# Designing a minibinder against keratin, type II cuticular Hb1

Our target is keratin, type II cuticular Hb1, from Fructobacillus tropaeoli, possibly just one domain of it.

Target sequence: MVDHEVAFYQKRVGQAKTTVELARTLADGLHAINDVANPDLQIDYQPVSLAEVKVAVVALEERGRSTKKRFEEIDHTEPASLLSQEKLVTEAVNQGLTAIHDAKTKQELKVALEQALVAIDGVAEPQLIKEFQPVSAADRKQAMDQVVAAGLQKK

Starting binder: SDDDEEEAEDQEKLLEELEELEEVFEEAQENPDDEEIAEKLEEMLEDIVDEILEKGLQSGEYAFLLLDVYDFIDQYKRRKRKRKRKKRR

Structure prediction before any mutation:
């Protein structure tokens, strides 16, 4: 395809008789070759630029950092759980970075970023230490029954 | 600290710039062949992205807006090149 365009314009360059004809034929050839090498694709399938990749990488890494910071700001977390969940965030970030760097088209980049952000947001918050876990209705009822029973025994 | 206050001010300014970018982007989409709007949009995009990358600022959900604006600018430039090639004939 590109080889056919090159061969065609090589022939026409050889046929040019004047400097103006040569310059025009060369310009036409370079333009036609660039059109073959860079076809007008639907924008979602066009190659991704380095700037676009950097935007996606920064967004992904910042979501990872802010998620870890949010986990660290939760009071009374169990230390092993905090560490475990932060490792899951790191793993989601690394998987997202791989997908972003593997993306070839603008659509692939957007999908990779979206899926990576969803994966990070899906990491559960760390567990609280037992003393601060939410009280179930059953536990509340059991404690109330014990208080009542203790009061009856004093009678 | 002074560093935390400056970073917060830079982040707030960025959010205002991203909101303005979104408004200009909407106007560009309504006037897709308007050169003045497209050039303004591209300049704003480049300035915002440079600021994010240099200062390590948070784009949040606006990352997709930035990618969409890149798509629009690339489409505009390709349409403009095609119109110039047709006029040369």

Every structure and binding effect here is a computed estimate that experiments would have to confirm.

## Trial 1

Changing the binder's Leu53 to Asp, Ala63 to Phe and Gln75 to Tyr should make binding much weaker. Leu53, in helix 2, rests against the target's Lys54. In helix 3, Ala63 grazes the target's Val55, Ala59 and Leu113, while Gln75 has no steady partner. The variant has no reliable placement on the target. Perhaps a ring cannot fit where alanine sits, but we cannot separate the three changes. The starting binder remains our working design.

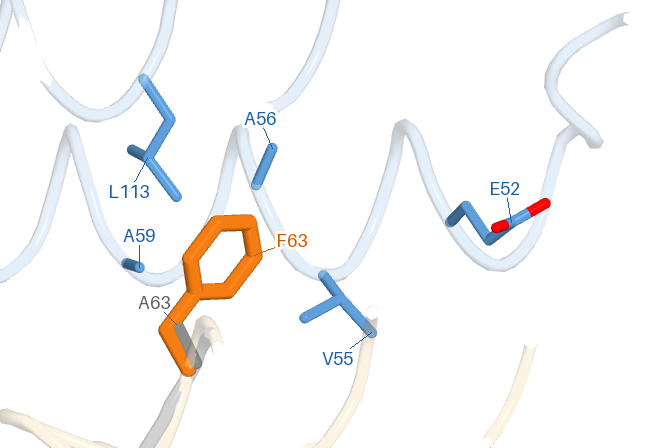
Ala63 to Phe, overlaid on the earlier pose near Val55, Ala59 and Leu113, with the old side chain gray, the new one orange and target residues blue. These views use one predicted model apiece and draw its polar contacts as dashes; only those that persist from model to model count as bonds in the text.

## Trial 2

The model suggests that Gln11 to Arg, Tyr70 to Phe and Arg78 to Ile together leave affinity higher than before. In helix 1, Gln11 has no regular partner, whereas arginine forms a salt bridge with the target's Glu62. Phe70 sheds tyrosine's hydroxyl and still lies against the target's Ala51 and Glu52, and position 78 stays peripheral. Elsewhere, binder Ile52 gains the target's Val58, while binder Leu67 loses the target's Val55.

The new charge pair is an appealing explanation, though it is not tested alone. All three substitutions enter the working design.

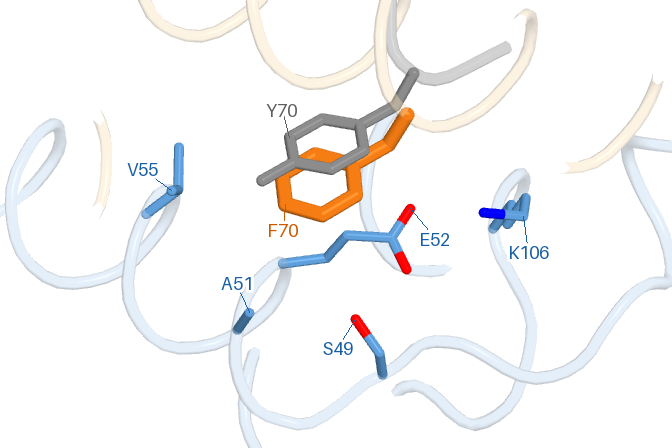
Tyr70 to Phe, with the target's Ala51, Glu52 and Val55.

## Trial 3

Next come Leu53 to Phe, Gln58 to Val and Ile78 to Glu, and predicted binding stays about the same. Phe53 spreads from the target's Lys54 onto Ala51 and Val55. In the binder's loop, position 58 trades a hydrogen bond to the backbone of target Val55 for packing on target Val58 and Ala59. Glu78, however, brings negative charge near the target's Asp35 and Asp44. Extra packing and repulsion may be cancelling out, and the working design stands.

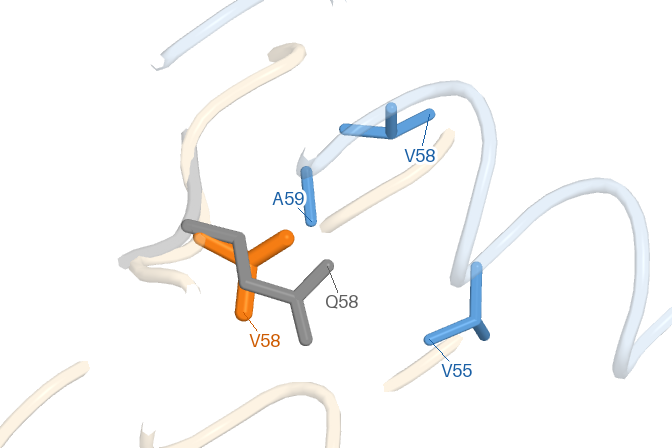
Gln58 to Val near the target's Val55, Val58 and Ala59, with the old binder overlaid on the new pose.

## Trial 4

The binder is changed by one substitution, Leu67 to Lys, and what follows is a severe impairment of predicted binding. Leu67, on helix 3, nestles among the target's Glu52, Leu109 and Lys110. With lysine there, the model finds no convincing complex.

You might expect Glu52 to welcome a positive charge. But leucine probably fits against Leu109 and the hydrocarbon stems of the charged residues, where a lysine would be costly to shield from water. We keep Leu67.

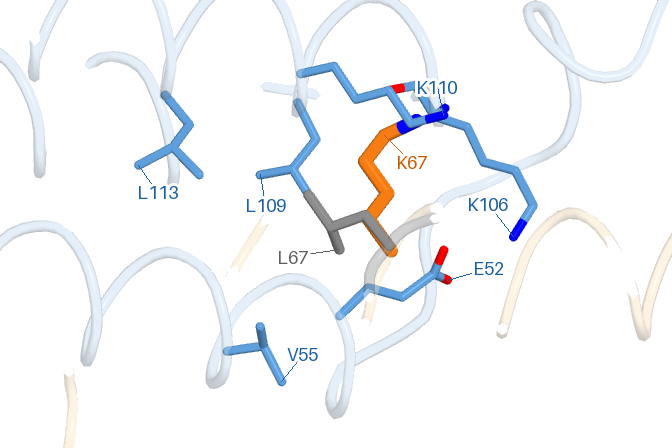
Leu67 to Lys, overlaid on the earlier pose near the target's Glu52, Leu109 and Lys110.

## Trial 5

Carrying Arg81 to Lys, the binder is essentially unchanged in predicted binding. Arg81, far along helix 3, only brushes the target's His31, and lysine has no steady contact. A salt bridge appears elsewhere, between binder Glu7 and target Arg65, without evident benefit, so a new charge pair need not pay off. Arg81 stays.

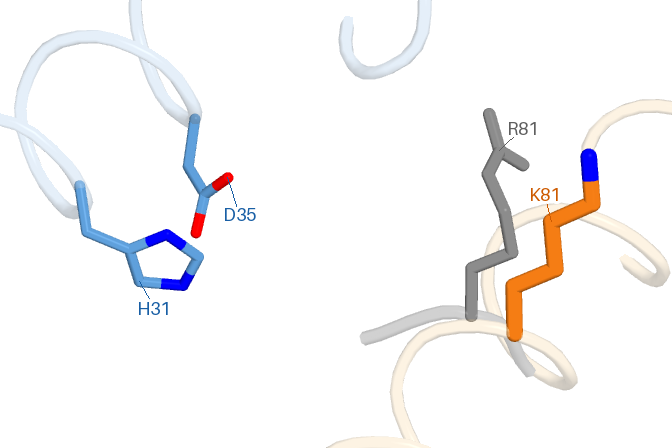
Arg81 to Lys, with the target's His31 and Asp35.

## Trial 6

Adding Gly56 to Phe, Leu67 to Asn and Gln75 to Phe should make binding far weaker. In the working design, the backbone of loop residue Gly56 hydrogen-bonds to the target's Arg65, and Gln75 now leans on the target's Ile43. The variant cannot be placed with confidence. A polar amide in Leu67's niche is one suspect, and the loss of glycine's backbone freedom is another. We keep none of these changes.

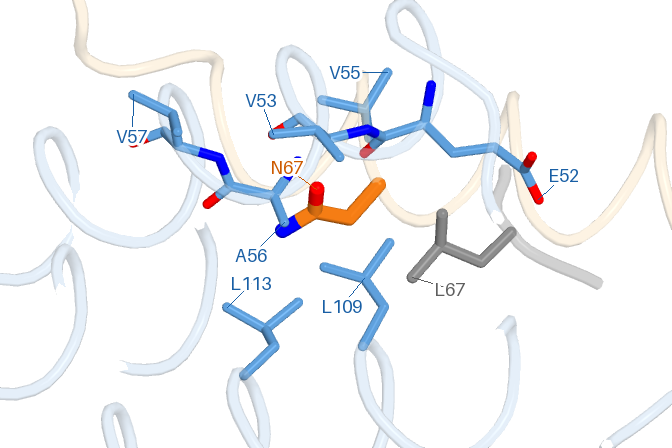
Leu67 to Asn, overlaid on the earlier pose near the target's Glu52, Leu109 and Leu113.

## Trial 7

According to the model, Phe64 to Trp, Leu67 to Val and Gln75 to Tyr leave affinity far lower than before. Phe64 lies across the target's Lys110, Leu113, Glu114 and Leu117, a turn of helix away from binder Leu67. Again, no trustworthy pose emerges. All three new side chains can pack, so shape may be the issue: tryptophan could be too large, or valine too short. With Tyr75 also present, the cause stays open. The working design is retained.

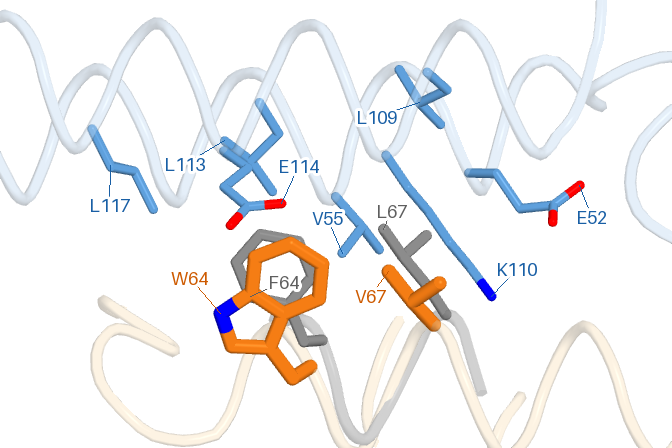
Phe64 to Trp and Leu67 to Val, overlaid on the earlier pose near the target's Leu109, Leu113 and Leu117.

## Trial 8

Now take Phe70 to Met; relative to the working design, predicted binding deteriorates. Methionine touches the same target residues, Ala51 and Glu52, but the surroundings change. Binder Ile52 loses the target's Val58, binder Leu67 loses the target's Leu109, and packing on the target's Ile43 passes from Asp71 to Ile78. A rigid ring may seat the helix better than a flexible chain does. We hold on to Phe70.

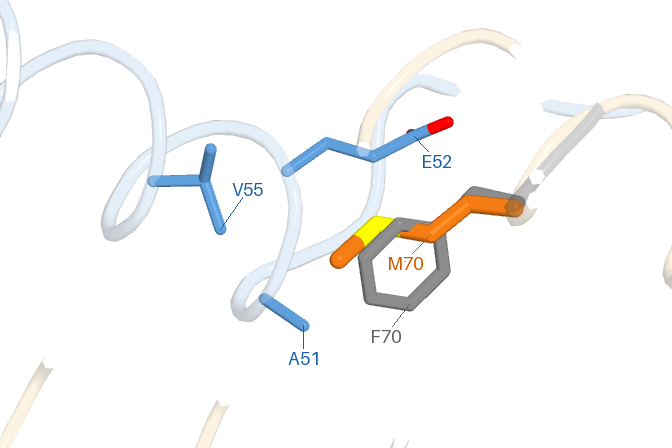
Phe70 to Met near the target's Ala51 and Glu52, with the old binder overlaid on the new pose.

## Trial 9

The binder is changed by Arg81 to Ser, with no net effect on predicted binding. The glancing contact with the target's His31 disappears, and nothing replaces it. Since both lysine and serine are tolerated, neither length nor charge seems important here. The working design keeps its arginine.

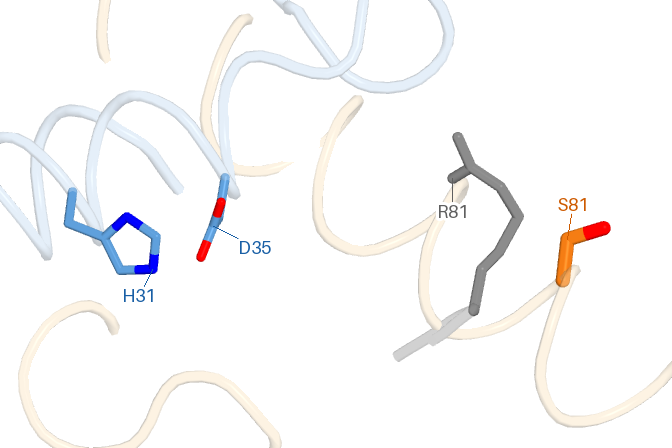
Arg81 to Ser, with the target's His31 and Asp35.

## Trial 10

Carrying Gly56 to His, Leu57 to Trp and Leu66 to Trp, the binder is greatly impaired in predicted binding. Beforehand, Gly56 bonds through its backbone to the target's Arg65, Leu57 skims the target's Val58, and Leu66 sits against the target's Val55. Afterward, the model cannot settle on a binding mode. Every replacement is bulkier, so crowding is plausible, although we cannot say where. The variant is set aside.

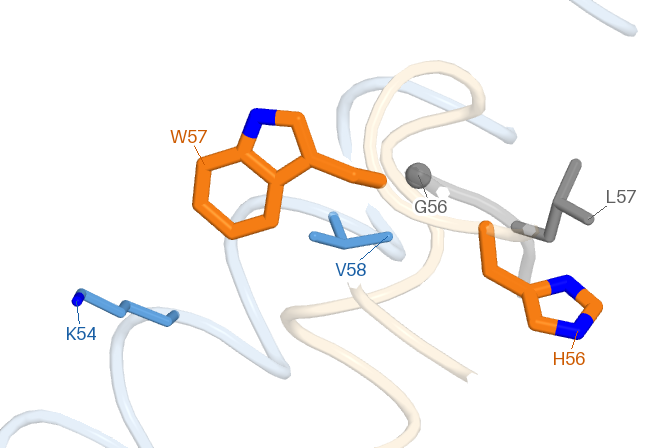
Gly56 to His and Leu57 to Trp, overlaid on the earlier pose near the target's Lys54 and Val58.

## Trial 11

Changing Arg79 to Glu should make binding no different. Neither side chain at this helix 3 position makes steady contact with the target, which probably explains why even a charge reversal passes unnoticed. Binder Gln75 also lets go of the target's Ile43 at no apparent cost. We stay with Arg79.

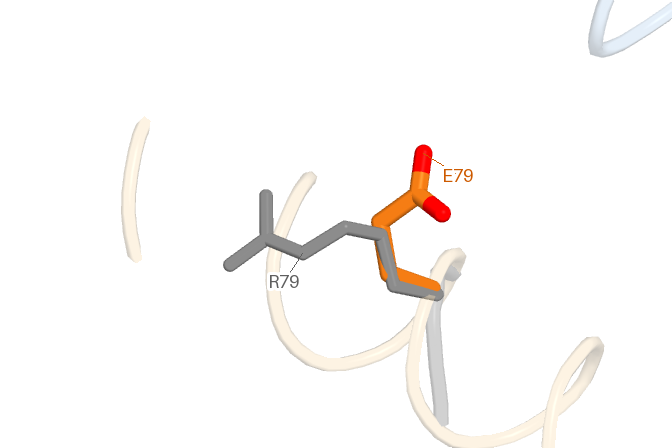
Arg79 to Glu, with the old binder overlaid on the new pose and no target residue close enough to draw.

## Trial 12

The model suggests that Gln58 to Leu leaves affinity higher than before. Glutamine's hydrogen bond to the backbone of target Val55 disappears. In exchange, leucine packs against the target's Ala59, and its own backbone hydrogen-bonds to the target's Glu62. Binder Phe64 loses touch with the target's Leu117.

Here we can credit a single substitution. Leucine may cover this nonpolar spot while positioning the loop for the backbone bond. Valine also reached Ala59 in trial 3, but without that bond or a net gain, albeit alongside other changes. Leu58 joins the working design.

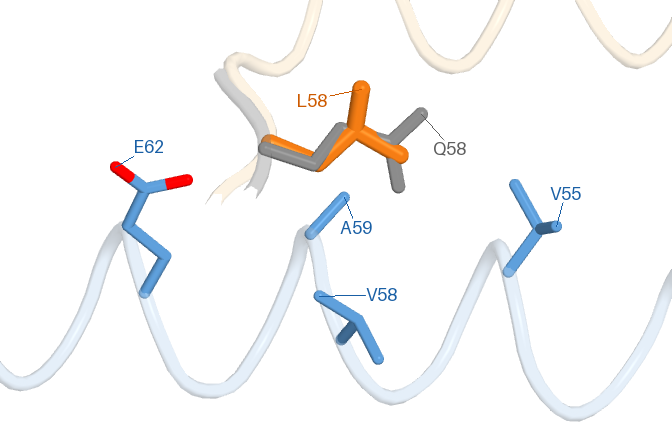
Gln58 to Leu, with the target's Val55, Val58, Ala59 and Glu62.

## Trial 13

Next is Lys82 to Arg, and predicted binding holds about level. Lysine, toward the end of helix 3, has no steady partner, and arginine only just reaches the target's Asp35 and Val36. So slight a touch apparently adds little, even beside an opposite charge. Lys82 remains.

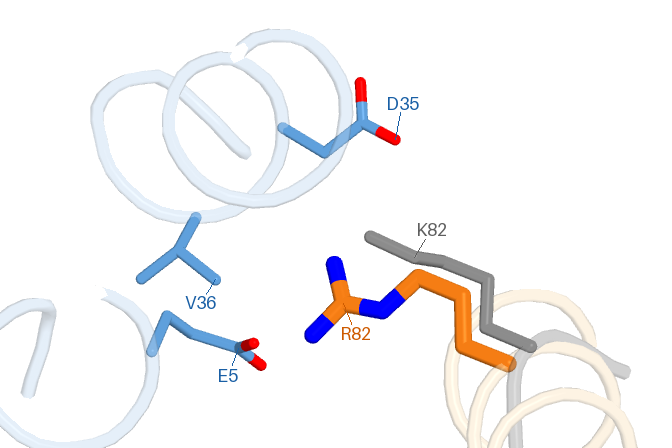
Lys82 to Arg near the target's Asp35 and Val36, with the old binder overlaid on the new pose.

## Trial 14

The binder is changed by Gly60 to Asn, Phe64 to Leu and Phe70 to Tyr. What follows is a large loss of predicted binding. Asn60 packs on the target's Leu117, which glycine only grazed, but Leu64 no longer reaches the target's Lys110 and Tyr70 loses the target's Ala51. The whole binder shifts, Leu58 gives up its backbone bond to target Glu62, and Leu67 also loses Lys110.

Tyr70 did pack on Ala51 in the starting binder, so its hydroxyl is unlikely to be the whole story. New bulk at 60 or a smaller side chain at 64 could also unseat the helix. The working design stands.

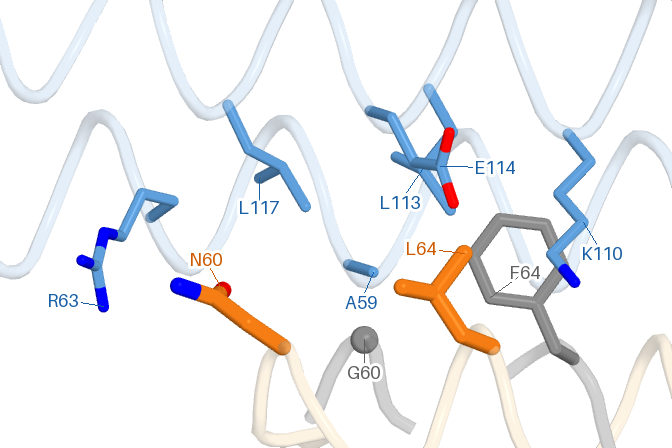
Gly60 to Asn and Phe64 to Leu, with the target's Lys110, Leu113, Glu114 and Leu117.

## Trial 15

Carrying Leu57 to Val, Leu58 to Tyr and Leu67 to Glu, the binder is expected to bind far more weakly. Leu57 has only fleeting contacts, but Leu58 holds the target's Ala59 and Glu62, and Leu67 packs beside the target's Glu52. No dependable pose remains. Glutamate at 67 would put one acid beside another in a nonpolar niche, which fits the lysine result, though the loop changes may contribute. All three leucines stay.

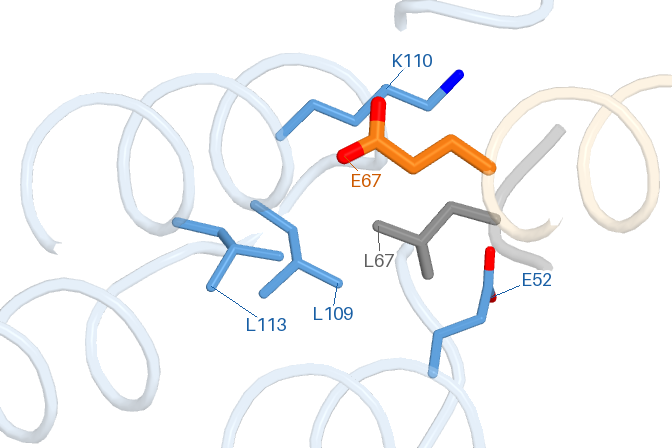
Leu67 to Glu, overlaid on the earlier pose near the target's Glu52, Leu109 and Lys110.

## Trial 16

Adding Glu6 to Gln, Leu53 to Val and Asp71 to Ser should leave binding much as it is. Position 6 has no steady contact either way, and Val53 still meets the target's Lys54. Serine gives up Asp71's salt bridges to the target's Lys106 and Lys110, but also removes a negative charge near the target's Glu52. Meanwhile, binder Phe64 and Leu67 regain the target's Leu117 and Val55, respectively. Relief from repulsion and renewed packing may offset the lost bridges. The working design is unchanged.

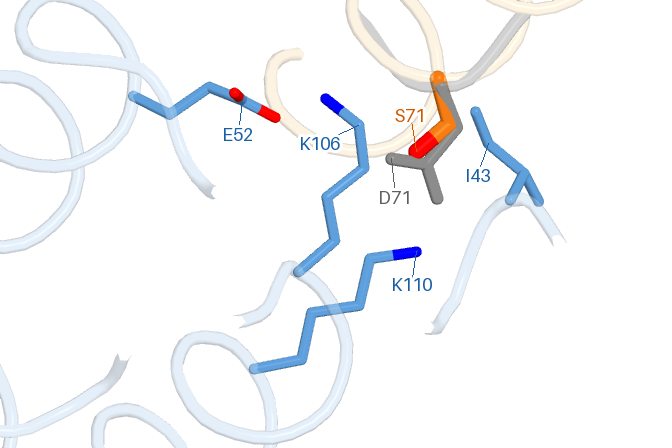
Asp71 to Ser, with the target's Ile43, Glu52, Lys106 and Lys110.

## Trial 17

The model suggests that Ile52 to Phe, Leu58 to Ala and Lys82 to Glu leave affinity lower than before. Phe52 extends helix 2's packing from the target's Val58 onto Val55, and binder Leu53 reaches both as well. Position 82 remains without a partner. But Ala58 loses leucine's packing and backbone bond, Arg11 loses its salt bridge to target Glu62, and Gly56 loses its bond to target Arg65. The extra packing seems not to repay this loosening around the loop, so we keep the working design.

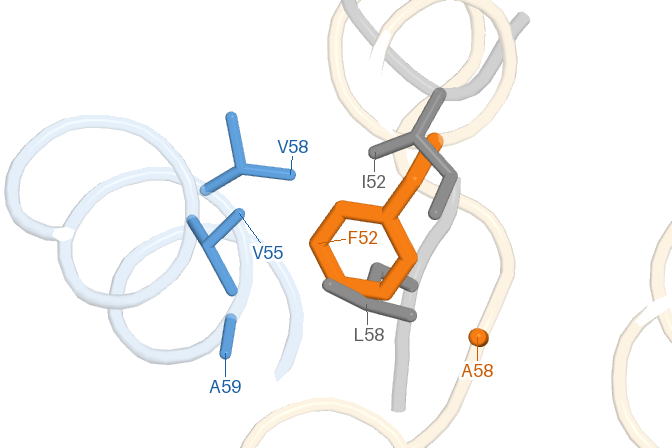
Ile52 to Phe and Leu58 to Ala near the target's Val55, Val58 and Ala59, with the old binder overlaid on the new pose.

## Trial 18

Now consider Ile52 to Val; predicted binding persists roughly unchanged. Valine is one carbon smaller but still packs against the target's Val58, so isoleucine's extra reach appears unnecessary. Ile52 stays in the working design.

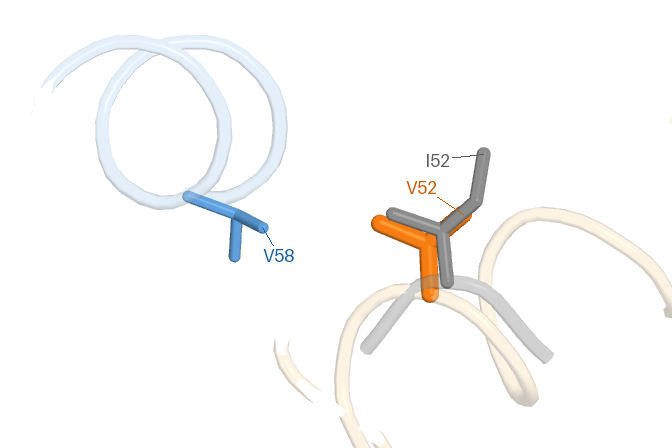
Ile52 to Val, with the target's Val58.

## What this target wants from a binder

The best design comes from trial 12 and carries Gln11 to Arg, Gln58 to Leu, Tyr70 to Phe and Arg78 to Ile. Its interface is modelled with confidence, and its predicted binding is far stronger than the starting binder's.

Final binder: SDDDEEEAEDREKLLEELEELEEVFEEAQENPDDEEIAEKLEEMLEDIVDEILEKGLLSGEYAFLLLDVFDFIDQYKIRKRKRKRKKRR

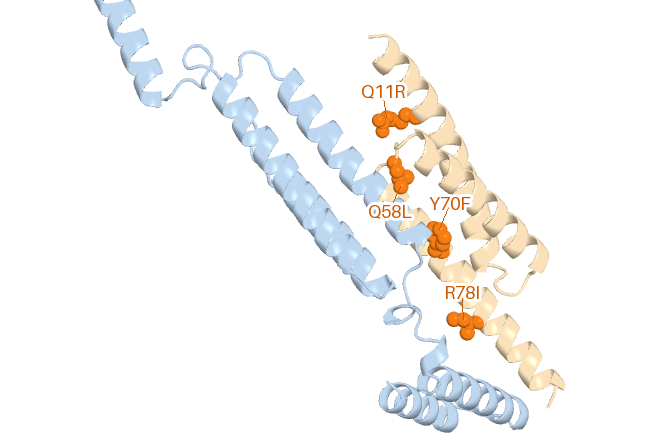
The final complex, with the target pale blue, the binder pale orange and the side chains that differ from the start as orange spheres.

The predictions favor a closely fitted nonpolar face on helix 3: Phe64 against the target's Leu113, Leu66 against Val55, Leu67 against Leu109 and Phe70 against Ala51 and Glu52. The clearest evidence is for leucine over lysine at 67 and phenylalanine over methionine at 70.

In the loop, they favor Leu58, which covers the target's Ala59 and bonds through its backbone to Glu62, and keeping Gly56 by the target's Arg65. On helix 2, binder positions 49, 52 and 53 supply nonpolar packing, with some freedom of size at the latter two.

Complementary charges surround these contacts. Binder Arg11 pairs with the target's Glu62, and Asp68, Asp71 and Asp74 engage its Lys106 and Lys110, although Asp71 appears replaceable. Changes at binder positions 79, 81 and 82 show no predicted benefit.

Above all, the predictions argue against charge at position 67. More tentatively, since those substitutions come in groups, they discourage other replacements of Leu67, resizing Phe64, shrinking Leu58 to alanine, and adding bulk at 56, 60, 63 or 66.